Side-chain preferences of an antibody Fv against a bacterial adenylyltransferase

An arginine on one of the target's helices is the most distinctive residue of this site, with several light-chain residues of the starting antibody Fv gathered around it. The target is a probable nicotinate-nucleotide adenylyltransferase from Bacillota. All structures and binding outcomes described here are computed, not measured.

Target sequence: MSPIGIYGGSFDPIHLGHLLLAESAREELSLDQVIFVPALQSPFKGHPPLVTGEEREEMIKLAVEDNKFLTVSGVELKRRPPSYTIDTLQYFNRVSPEQELYLLMGQDSLDDLMDWYKFEEIFLLAKIAVGARPGFPQTLPKALEKYKNLSRESRGIIFFTNPNIDISSSQIRERIRNRNSVRYWLPSRVLSYIEEKKLYL

Starting Fv: VH: EVQLQQSGPDLVKPGASVKISCKTSGYTFNGYRMHWVKQSHGKSLEWIGGISPSKGTTSYNQKFKDKATMTVDKSSSTGYMELRSLTSEDSAVYYCTRFEFNIKTAEEVEYWGQGTLVTVSS VL: DIQMTQTTSSLSASLGDRVTITCSASQGISYFVNWYQQKPDGTVKLLIYYAFSKASGVPSRFSGSGSGTDYSLTISNLEPEDIATYYCQQDYSDLRTFGGGTKLEIK

Predicted starting complex, target first:
Amino acid sequence: MSPIGIYGGSFDPIHLGHLLLAESAREELSLDQVIFVPALQSPFKGHPPLVTGEEREEMIKLAVEDNKFLTVSGVELKRRPPSYTIDTLQYFNRVSPEQELYLLMGQDSLDDLMDWYKFEEIFLLAKIAVGARPGFPQTLPKALEKYKNLSRESRGIIFFTNPNIDISSSQIRERIRNRNSVRYWLPSRVLSYIEEKKLYL
Amino acid sequence: EVQLQQSGPDLVKPGASVKISCKTSGYTFNGYRMHWVKQSHGKSLEWIGGISPSKGTTSYNQKFKDKATMTVDKSSSTGYMELRSLTSEDSAVYYCTRFEFNIKTAEEVEYWGQGTLVTVSS
Amino acid sequence: DIQMTQTTSSLSASLGDRVTITCSASQGISYFVNWYQQKPDGTVKLLIYYAFSKASGVPSRFSGSGSGTDYSLTISNLEPEDIATYYCQQDYSDLRTFGGGTKLEIK
């Protein structure tokens, strides 16, 4: 069976940068599905996400509703904190044991990977695929160098080509707080949801 | 409709072997592992092992490693479990099961065969 | 091996009651617990997987809860067809193990 991609993050909110990374990975790695997994809270951030997990999950549903290859799982939202990526990978390994897992991330997450709870065990459950931004060096922290020298057919860390989109959730939150437009920064249905629920003000 | 159809009951002599079949009909055979479970009369369920239909790889409960052998035939969508060197302690109902999970719909189903009664004569 | 303990082997309740069946693991199992219903005729059915997720076609009166080592199955409005034995089962390790079962009888 074709592999599945697991894309974890706060998605606070989800935006076109996230969607482009997911779609790029899906195409280049021939994934059956890419599953967005909103976090309840990150063990690396000093604060919880600004909106509820249920609201973030709903925004992701709206963002991907017309793409048959993209979906969302609330599995991390059901767990008591702290919720770790290794537990999420174990979950998908149990419910889809015949499909290989790719853990998808951007460069920023790769730079922090060695600090993740049981990060070495992640490589036992998934291959790691990192979106490479055109015009930026592909950097690998020294602690992870033993994992780089691998093909797409083996375990470890691989890079895939990702459009260079300078959009972040922080920029979107700041623009909303300042009453600036975020139209075209995220899908229109997500924008409508944010406005209806008065999120990030 | 997905069904797991098991072979009928067997009465066997001590020291003999028995081979139980489990045929999958309805949906896709190759996507998920087939598991085997033992239940002695009046007792709890015991997991025997699981087998991947696509890869043929197996995992066994160590208690059953020398007792049971699981195989699959992908062309007939049928799994098999052979029990050897039978004793009265092997008298039980044996089930095959398959877990299915649809990632897009988040729907999960586990299918169970009807059970196969094996009776080892004293 | 991870042992699963259901300390209540038999339980009686009236129709319409809220019933809770408990299960304890010998170590933390990170929500990797399933709940099964076995009818008197031997038919076995998955009710709950991953501690709280209802399997397809399972009535809304069934729910799961818990964390760490301690997990529960709840039936919020007992119906006649719920006469069965209920088993918990862990799949955290490669060796899957079942609890001893809790037989539910209706008064």

Numbering runs sequentially along each chain and follows no antibody scheme. Each candidate is made from, and compared with, the best design so far, called the incumbent.

The first candidate is heavy-chain G31W/light-chain Y49F. The glycine only grazes target Glu98, and the tyrosine target Tyr91 and Val95. Per the model, the pair probably does little to affinity, and the starting design remains the incumbent. The tryptophan now lies against target Met1 and the phenylalanine against target Tyr91 and Val95, but this extra packing brings no evident benefit.

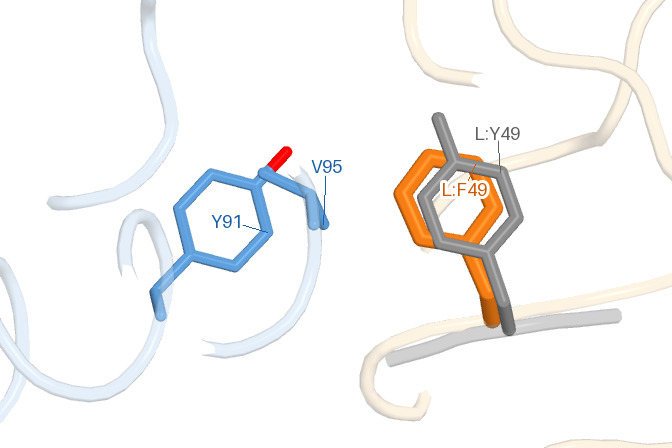
Light-chain Y49F, with the old side chain in gray, the new one in orange, and target Tyr91 and Val95 in blue. Here and below, any dashes link polar atoms that lie close in one sampled model; the text counts only contacts that most of the models share.

Light-chain Y50N/S93D replaces a tyrosine that rests on target Val75 and Tyr91 and hydrogen-bonds to target Arg79, along with a serine that brushes target Arg94. The predicted effect is that binding gets much weaker. No reliable complex emerges, plausibly because asparagine lacks the ring's surface and reach, although the aspartate may also contribute.

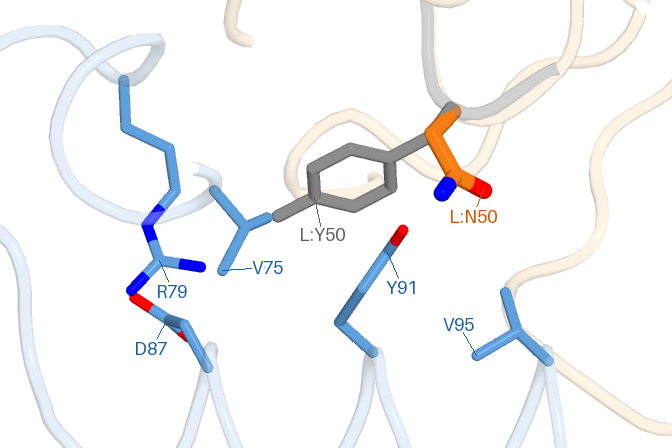
Light-chain Y50N, overlaid on the incumbent's pose, near target Val75, Arg79 and Tyr91.

In light-chain F32M/Y49E, the original phenylalanine contacts target Gln90, Tyr91 and Arg94, while the tyrosine skims target Tyr91 and Val95. According to the structural model, the mutations sharply decrease binding. The Fv cannot be placed with confidence. Losing a flat ring and bringing a charge near a nonpolar patch could each be responsible.

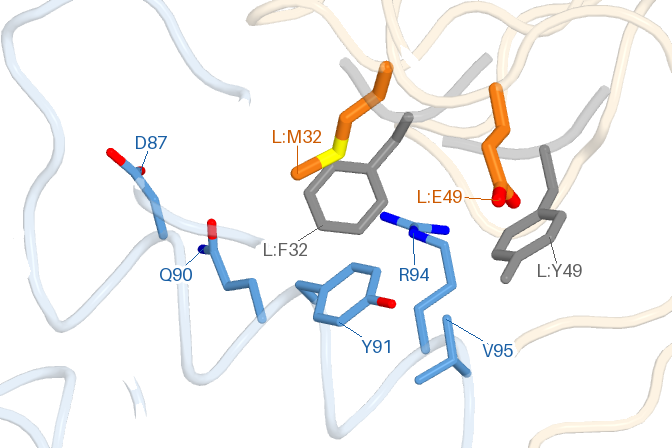
Light-chain F32M/Y49E beside target Gln90, Tyr91, Arg94 and Val95.

Heavy-chain G31A/light-chain D91E alters the glycine near target Glu98 and lengthens an aspartate that lies against target Arg94 and forms a backbone hydrogen bond to it. Predicted affinity, with the incumbent as reference, decreases greatly. There is no dependable structure, so contacts cannot explain why such modest changes cost so much.

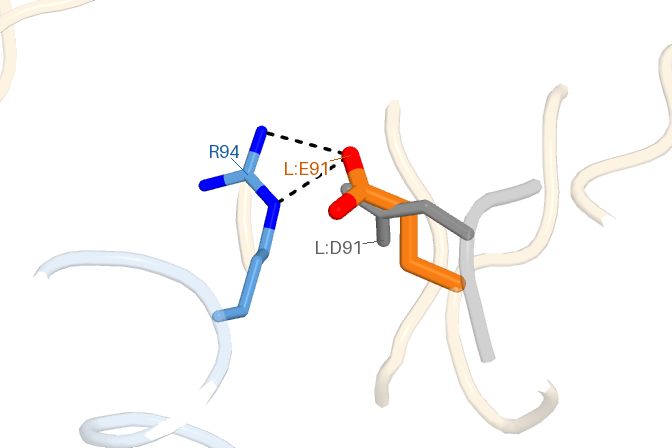
Light-chain D91E beside target Arg94.

Light-chain Y31F/Y50F removes two hydroxyl groups. Light-chain Tyr31 leans on target Arg79 and hydrogen-bonds to the backbone of target Arg80, while light-chain Tyr50 bonds to target Arg79. Modelled binding goes down steeply. No trustworthy pose remains even though both rings are retained, which suggests that at least one hydroxyl anchors this target loop.

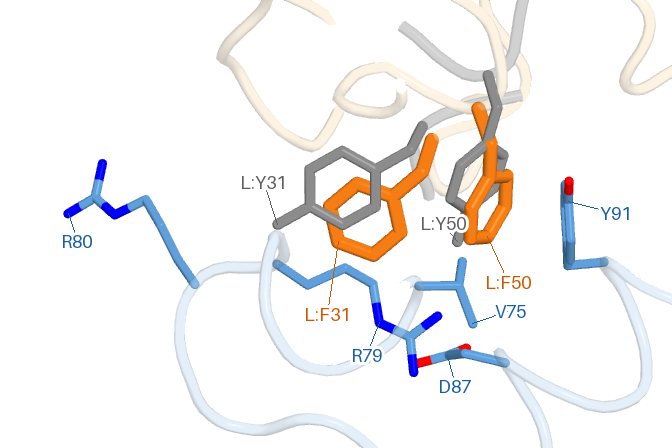
Light-chain Y31F/Y50F with target Val75, Arg79, Arg80 and Tyr91.

Heavy-chain S54A/light-chain Y92E replaces a serine hydrogen-bonded to target Glu98 and a tyrosine whose backbone bonds to target Arg94. The predicted outcome for engagement of the target is an improvement, and this candidate becomes the incumbent. The alanine makes no lasting contact, and the glutamate only grazes target Arg94. Elsewhere, heavy-chain Lys55 and Phe101 gain packing against target Glu98 and Phe92 respectively, and heavy-chain Lys104 gains a backbone hydrogen bond to target Thr71, while some heavy-chain contacts with target Gln33, Ile35 and Pro97 lapse. The gain may reflect this resettling, and the comparison credits neither mutation alone.

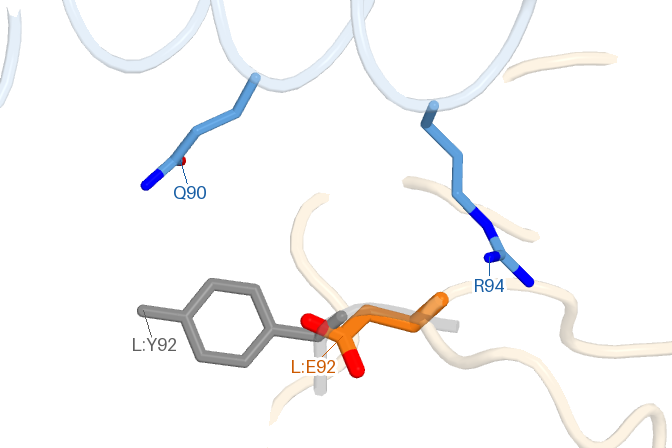
Light-chain Y92E with target Gln90 and Arg94.

Light-chain S53N/S93G changes two serines, the first now only just reaching target Lys78 and the second bonding through its backbone to target Arg94. Per the model, the pair probably lowers affinity severely. The binding mode becomes uncertain. Glycine may loosen the loop that holds the arginine, but the asparagine's effect cannot be separated from this.

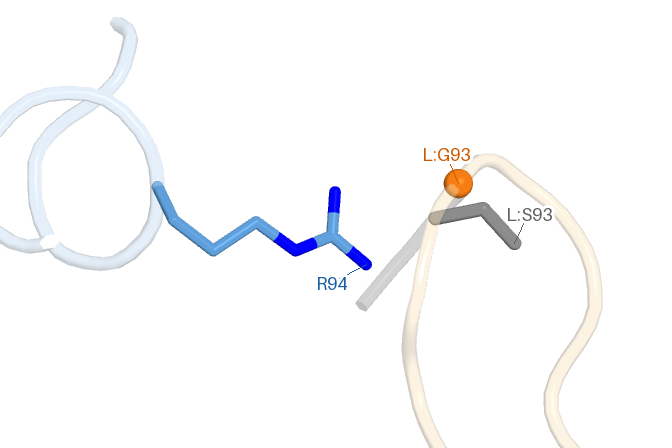
Light-chain S93G, overlaid on the incumbent's pose, beside target Arg94.

Heavy-chain A106S/light-chain F52Y adds hydroxyls to an alanine touching target Ser73 and a phenylalanine lying along target Lys78 and Arg79. The predicted effect is far weaker binding. No convincing complex forms, perhaps because one of these contacts leaves no room or partner for a polar group.

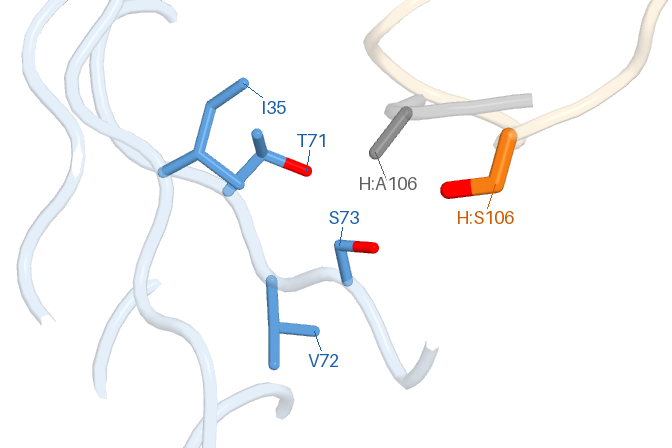
Heavy-chain A106S with target Ile35, Thr71, Val72 and Ser73.

Heavy-chain I103P acts on a CDR-H3 residue that contacts target Ile4, Asp32 and Gln33. According to the structural model, it leaves binding essentially unaffected, and the incumbent stands. Proline keeps only the contact with target Gln33, which heavy-chain Lys104 now also touches. The isoleucine's wider packing appears dispensable, or is offset by a stiffer loop.

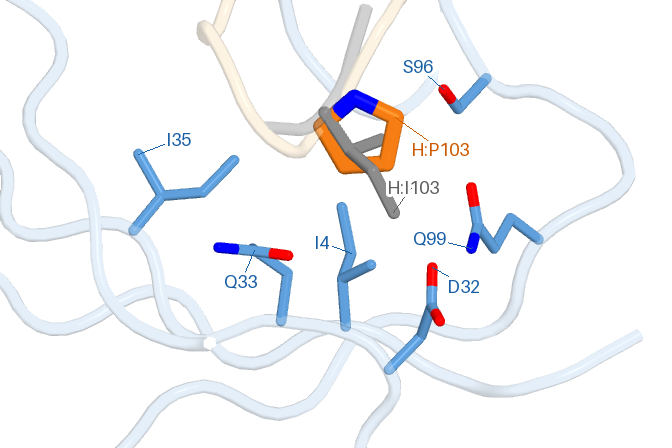
Heavy-chain I103P with target Ile4, Asp32, Gln33 and Ile35.

Heavy-chain F101V/T105L shrinks a phenylalanine seated on target Phe92 and Val95 and enlarges a threonine at the fringe of target Thr71 and Val72. Computed affinity falls far below the incumbent's. The model settles on no clear pose. Valine is probably too short for this hydrophobic patch, though the leucine could also crowd the neighbouring target strand.

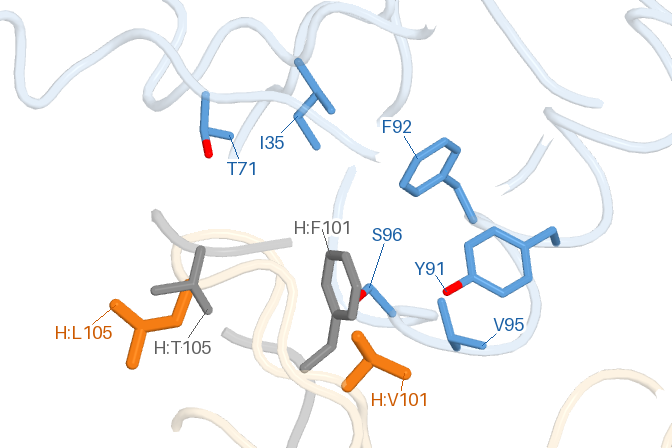
Heavy-chain F101V/T105L with target Ile35, Thr71, Phe92 and Val95.

Heavy-chain I103P/light-chain E92Y again replaces the isoleucine beside target Ile4, Asp32 and Gln33, and restores tyrosine where glutamate skims target Arg94. Predicted binding stays about level, so neither mutation is adopted. The proline touches target Ile4 and Gln33, and the tyrosine hardly reaches target Arg94. Light-chain Asp91 gains a salt bridge to that arginine, while heavy-chain Lys55 leaves target Glu98. A negative charge at light-chain position 92 thus seems unnecessary here.

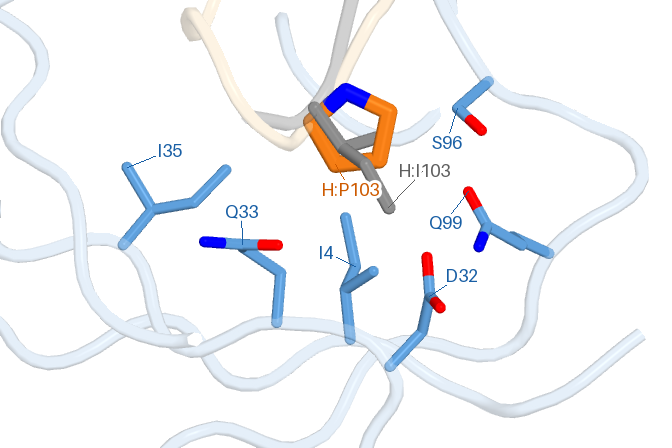
Heavy-chain I103P among target Ile4, Asp32, Gln33 and Ile35.

Light-chain Y31E substitutes an acid for the tyrosine that engages target Arg79 and the backbone of target Arg80. The expected outcome for engagement is a large loss. No reliable pose is found, and the single mutation isolates the tyrosine's importance. A complementary charge apparently cannot replace its ring packing and hydrogen bond, even beside two arginines.

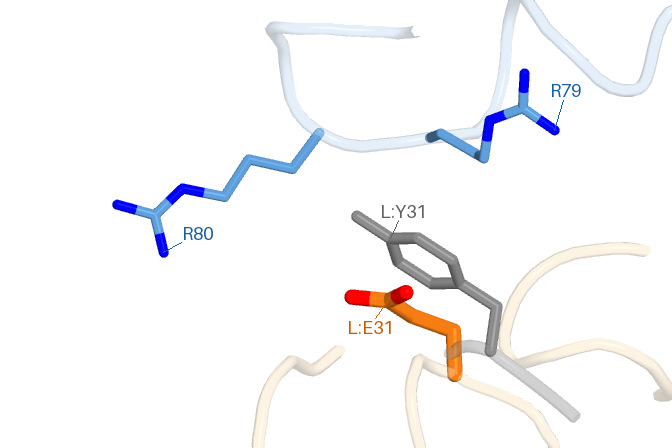
Light-chain Y31E, overlaid on the incumbent's pose, with target Arg79 and Arg80.

Heavy-chain S52N/I103P changes a serine that now has no stable target contact, together with the isoleucine on target Ile4, Asp32 and Gln33. Per the model, the pair probably boosts affinity, and both mutations enter the incumbent. The asparagine hydrogen-bonds to target Glu98, and the proline rests on target Gln33. Since the proline alone is neutral, the asparagine is the likely source of the gain, its longer side chain reaching the carboxylate more readily.

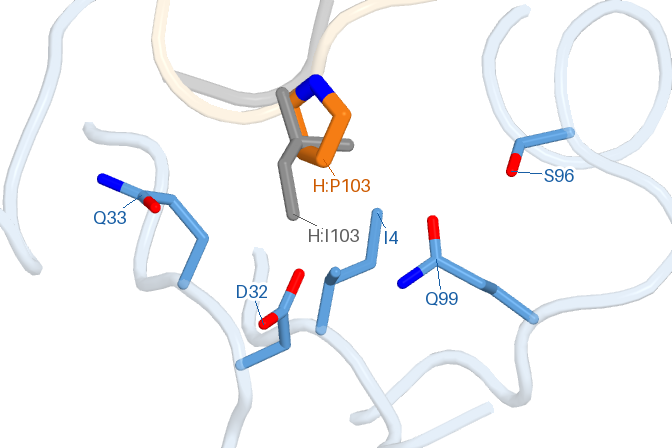
Heavy-chain I103P near target Ile4, Asp32 and Gln33.

Heavy-chain K104R/light-chain E92Y replaces a lysine that touches target Gln33 and makes a backbone hydrogen bond to target Thr71, plus the glutamate bordering target Arg94. The expected effect is that binding gets weaker. The Fv shifts on the target, and neither new residue holds a steady contact. Because light-chain E92Y is tolerated in an earlier candidate, the bulkier arginine is the more probable cause.

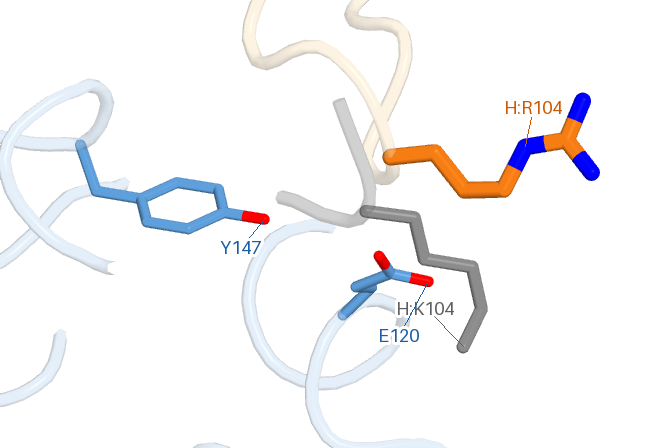
Heavy-chain K104R, with the incumbent overlaid on the candidate's pose, near target Glu120 and Tyr147.

Light-chain D91Y replaces the aspartate whose backbone hydrogen-bonds to target Arg94. According to the structural model, it increases binding, and the candidate becomes the incumbent. Tyrosine keeps the same backbone bond, and heavy-chain Arg33 gains a salt bridge to target Glu98. The local contacts do not explain the gain, which may come from a small adjustment across the interface.

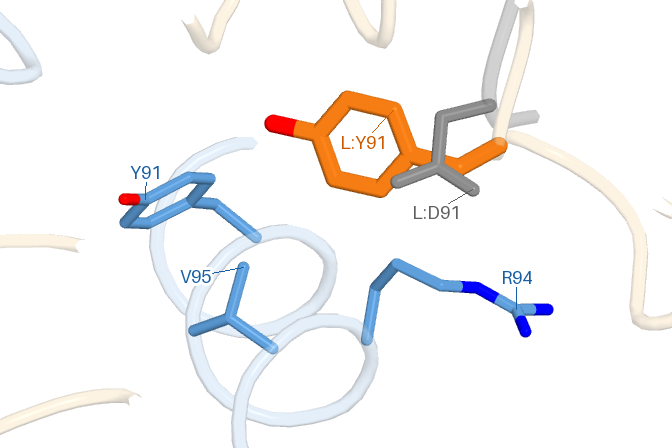
Light-chain D91Y with target Tyr91, Arg94 and Val95.

This incumbent is the best design overall. It carries heavy-chain S52N/S54A/I103P and light-chain D91Y/Y92E, has a confidently modelled interface, and is predicted to bind far better than the starting Fv.

Final Fv: VH: EVQLQQSGPDLVKPGASVKISCKTSGYTFNGYRMHWVKQSHGKSLEWIGGINPAKGTTSYNQKFKDKATMTVDKSSSTGYMELRSLTSEDSAVYYCTRFEFNPKTAEEVEYWGQGTLVTVSS VL: DIQMTQTTSSLSASLGDRVTITCSASQGISYFVNWYQQKPDGTVKLLIYYAFSKASGVPSRFSGSGSGTDYSLTISNLEPEDIATYYCQQYESDLRTFGGGTKLEIK

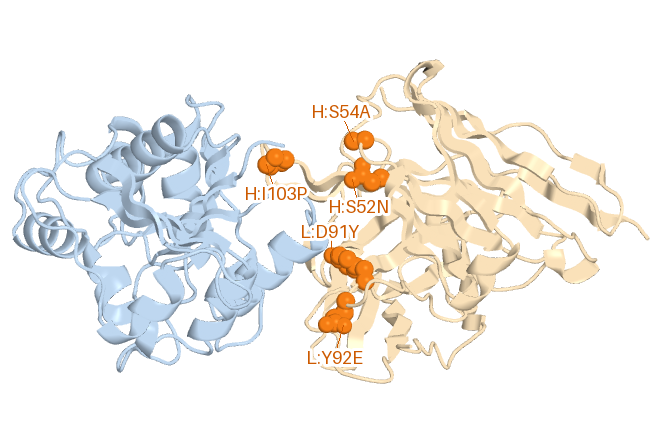
The whole final complex, with the target in pale blue, the binder in pale orange, and side chains that differ from the start as orange spheres.

The predictions favor aromatic cover over the target helix bearing Tyr91, Phe92, Arg94 and Val95, supplied by heavy-chain Phe99 and Phe101 and light-chain Phe32, with heavy-chain Glu108 hydrogen-bonding to target Tyr91. Along target Lys78 to Arg80, they favor light-chain Phe52 and the hydrogen-bonding rings of light-chain Tyr31 and Tyr50. Of these binder residues, only Tyr31 is tested alone.

Target Arg94 is held by a salt bridge from light-chain Asp94 and by the backbone at light-chain positions 91 and 92, where the first favors tyrosine over aspartate and the second accepts glutamate or tyrosine. Target Glu98 is best served by partners long enough to reach it, heavy-chain Asn52 and Arg33. Against the target's strands, heavy-chain position 103 accepts proline or isoleucine, while heavy-chain Lys104 and Ala106 are best retained.

The predictions disfavor shrinking the central aromatic residues, trading light-chain Tyr31 for an acid, and assuming that conservative changes are safe, since paired mutations that merely add or remove hydroxyls are enough to undo the modelled complex.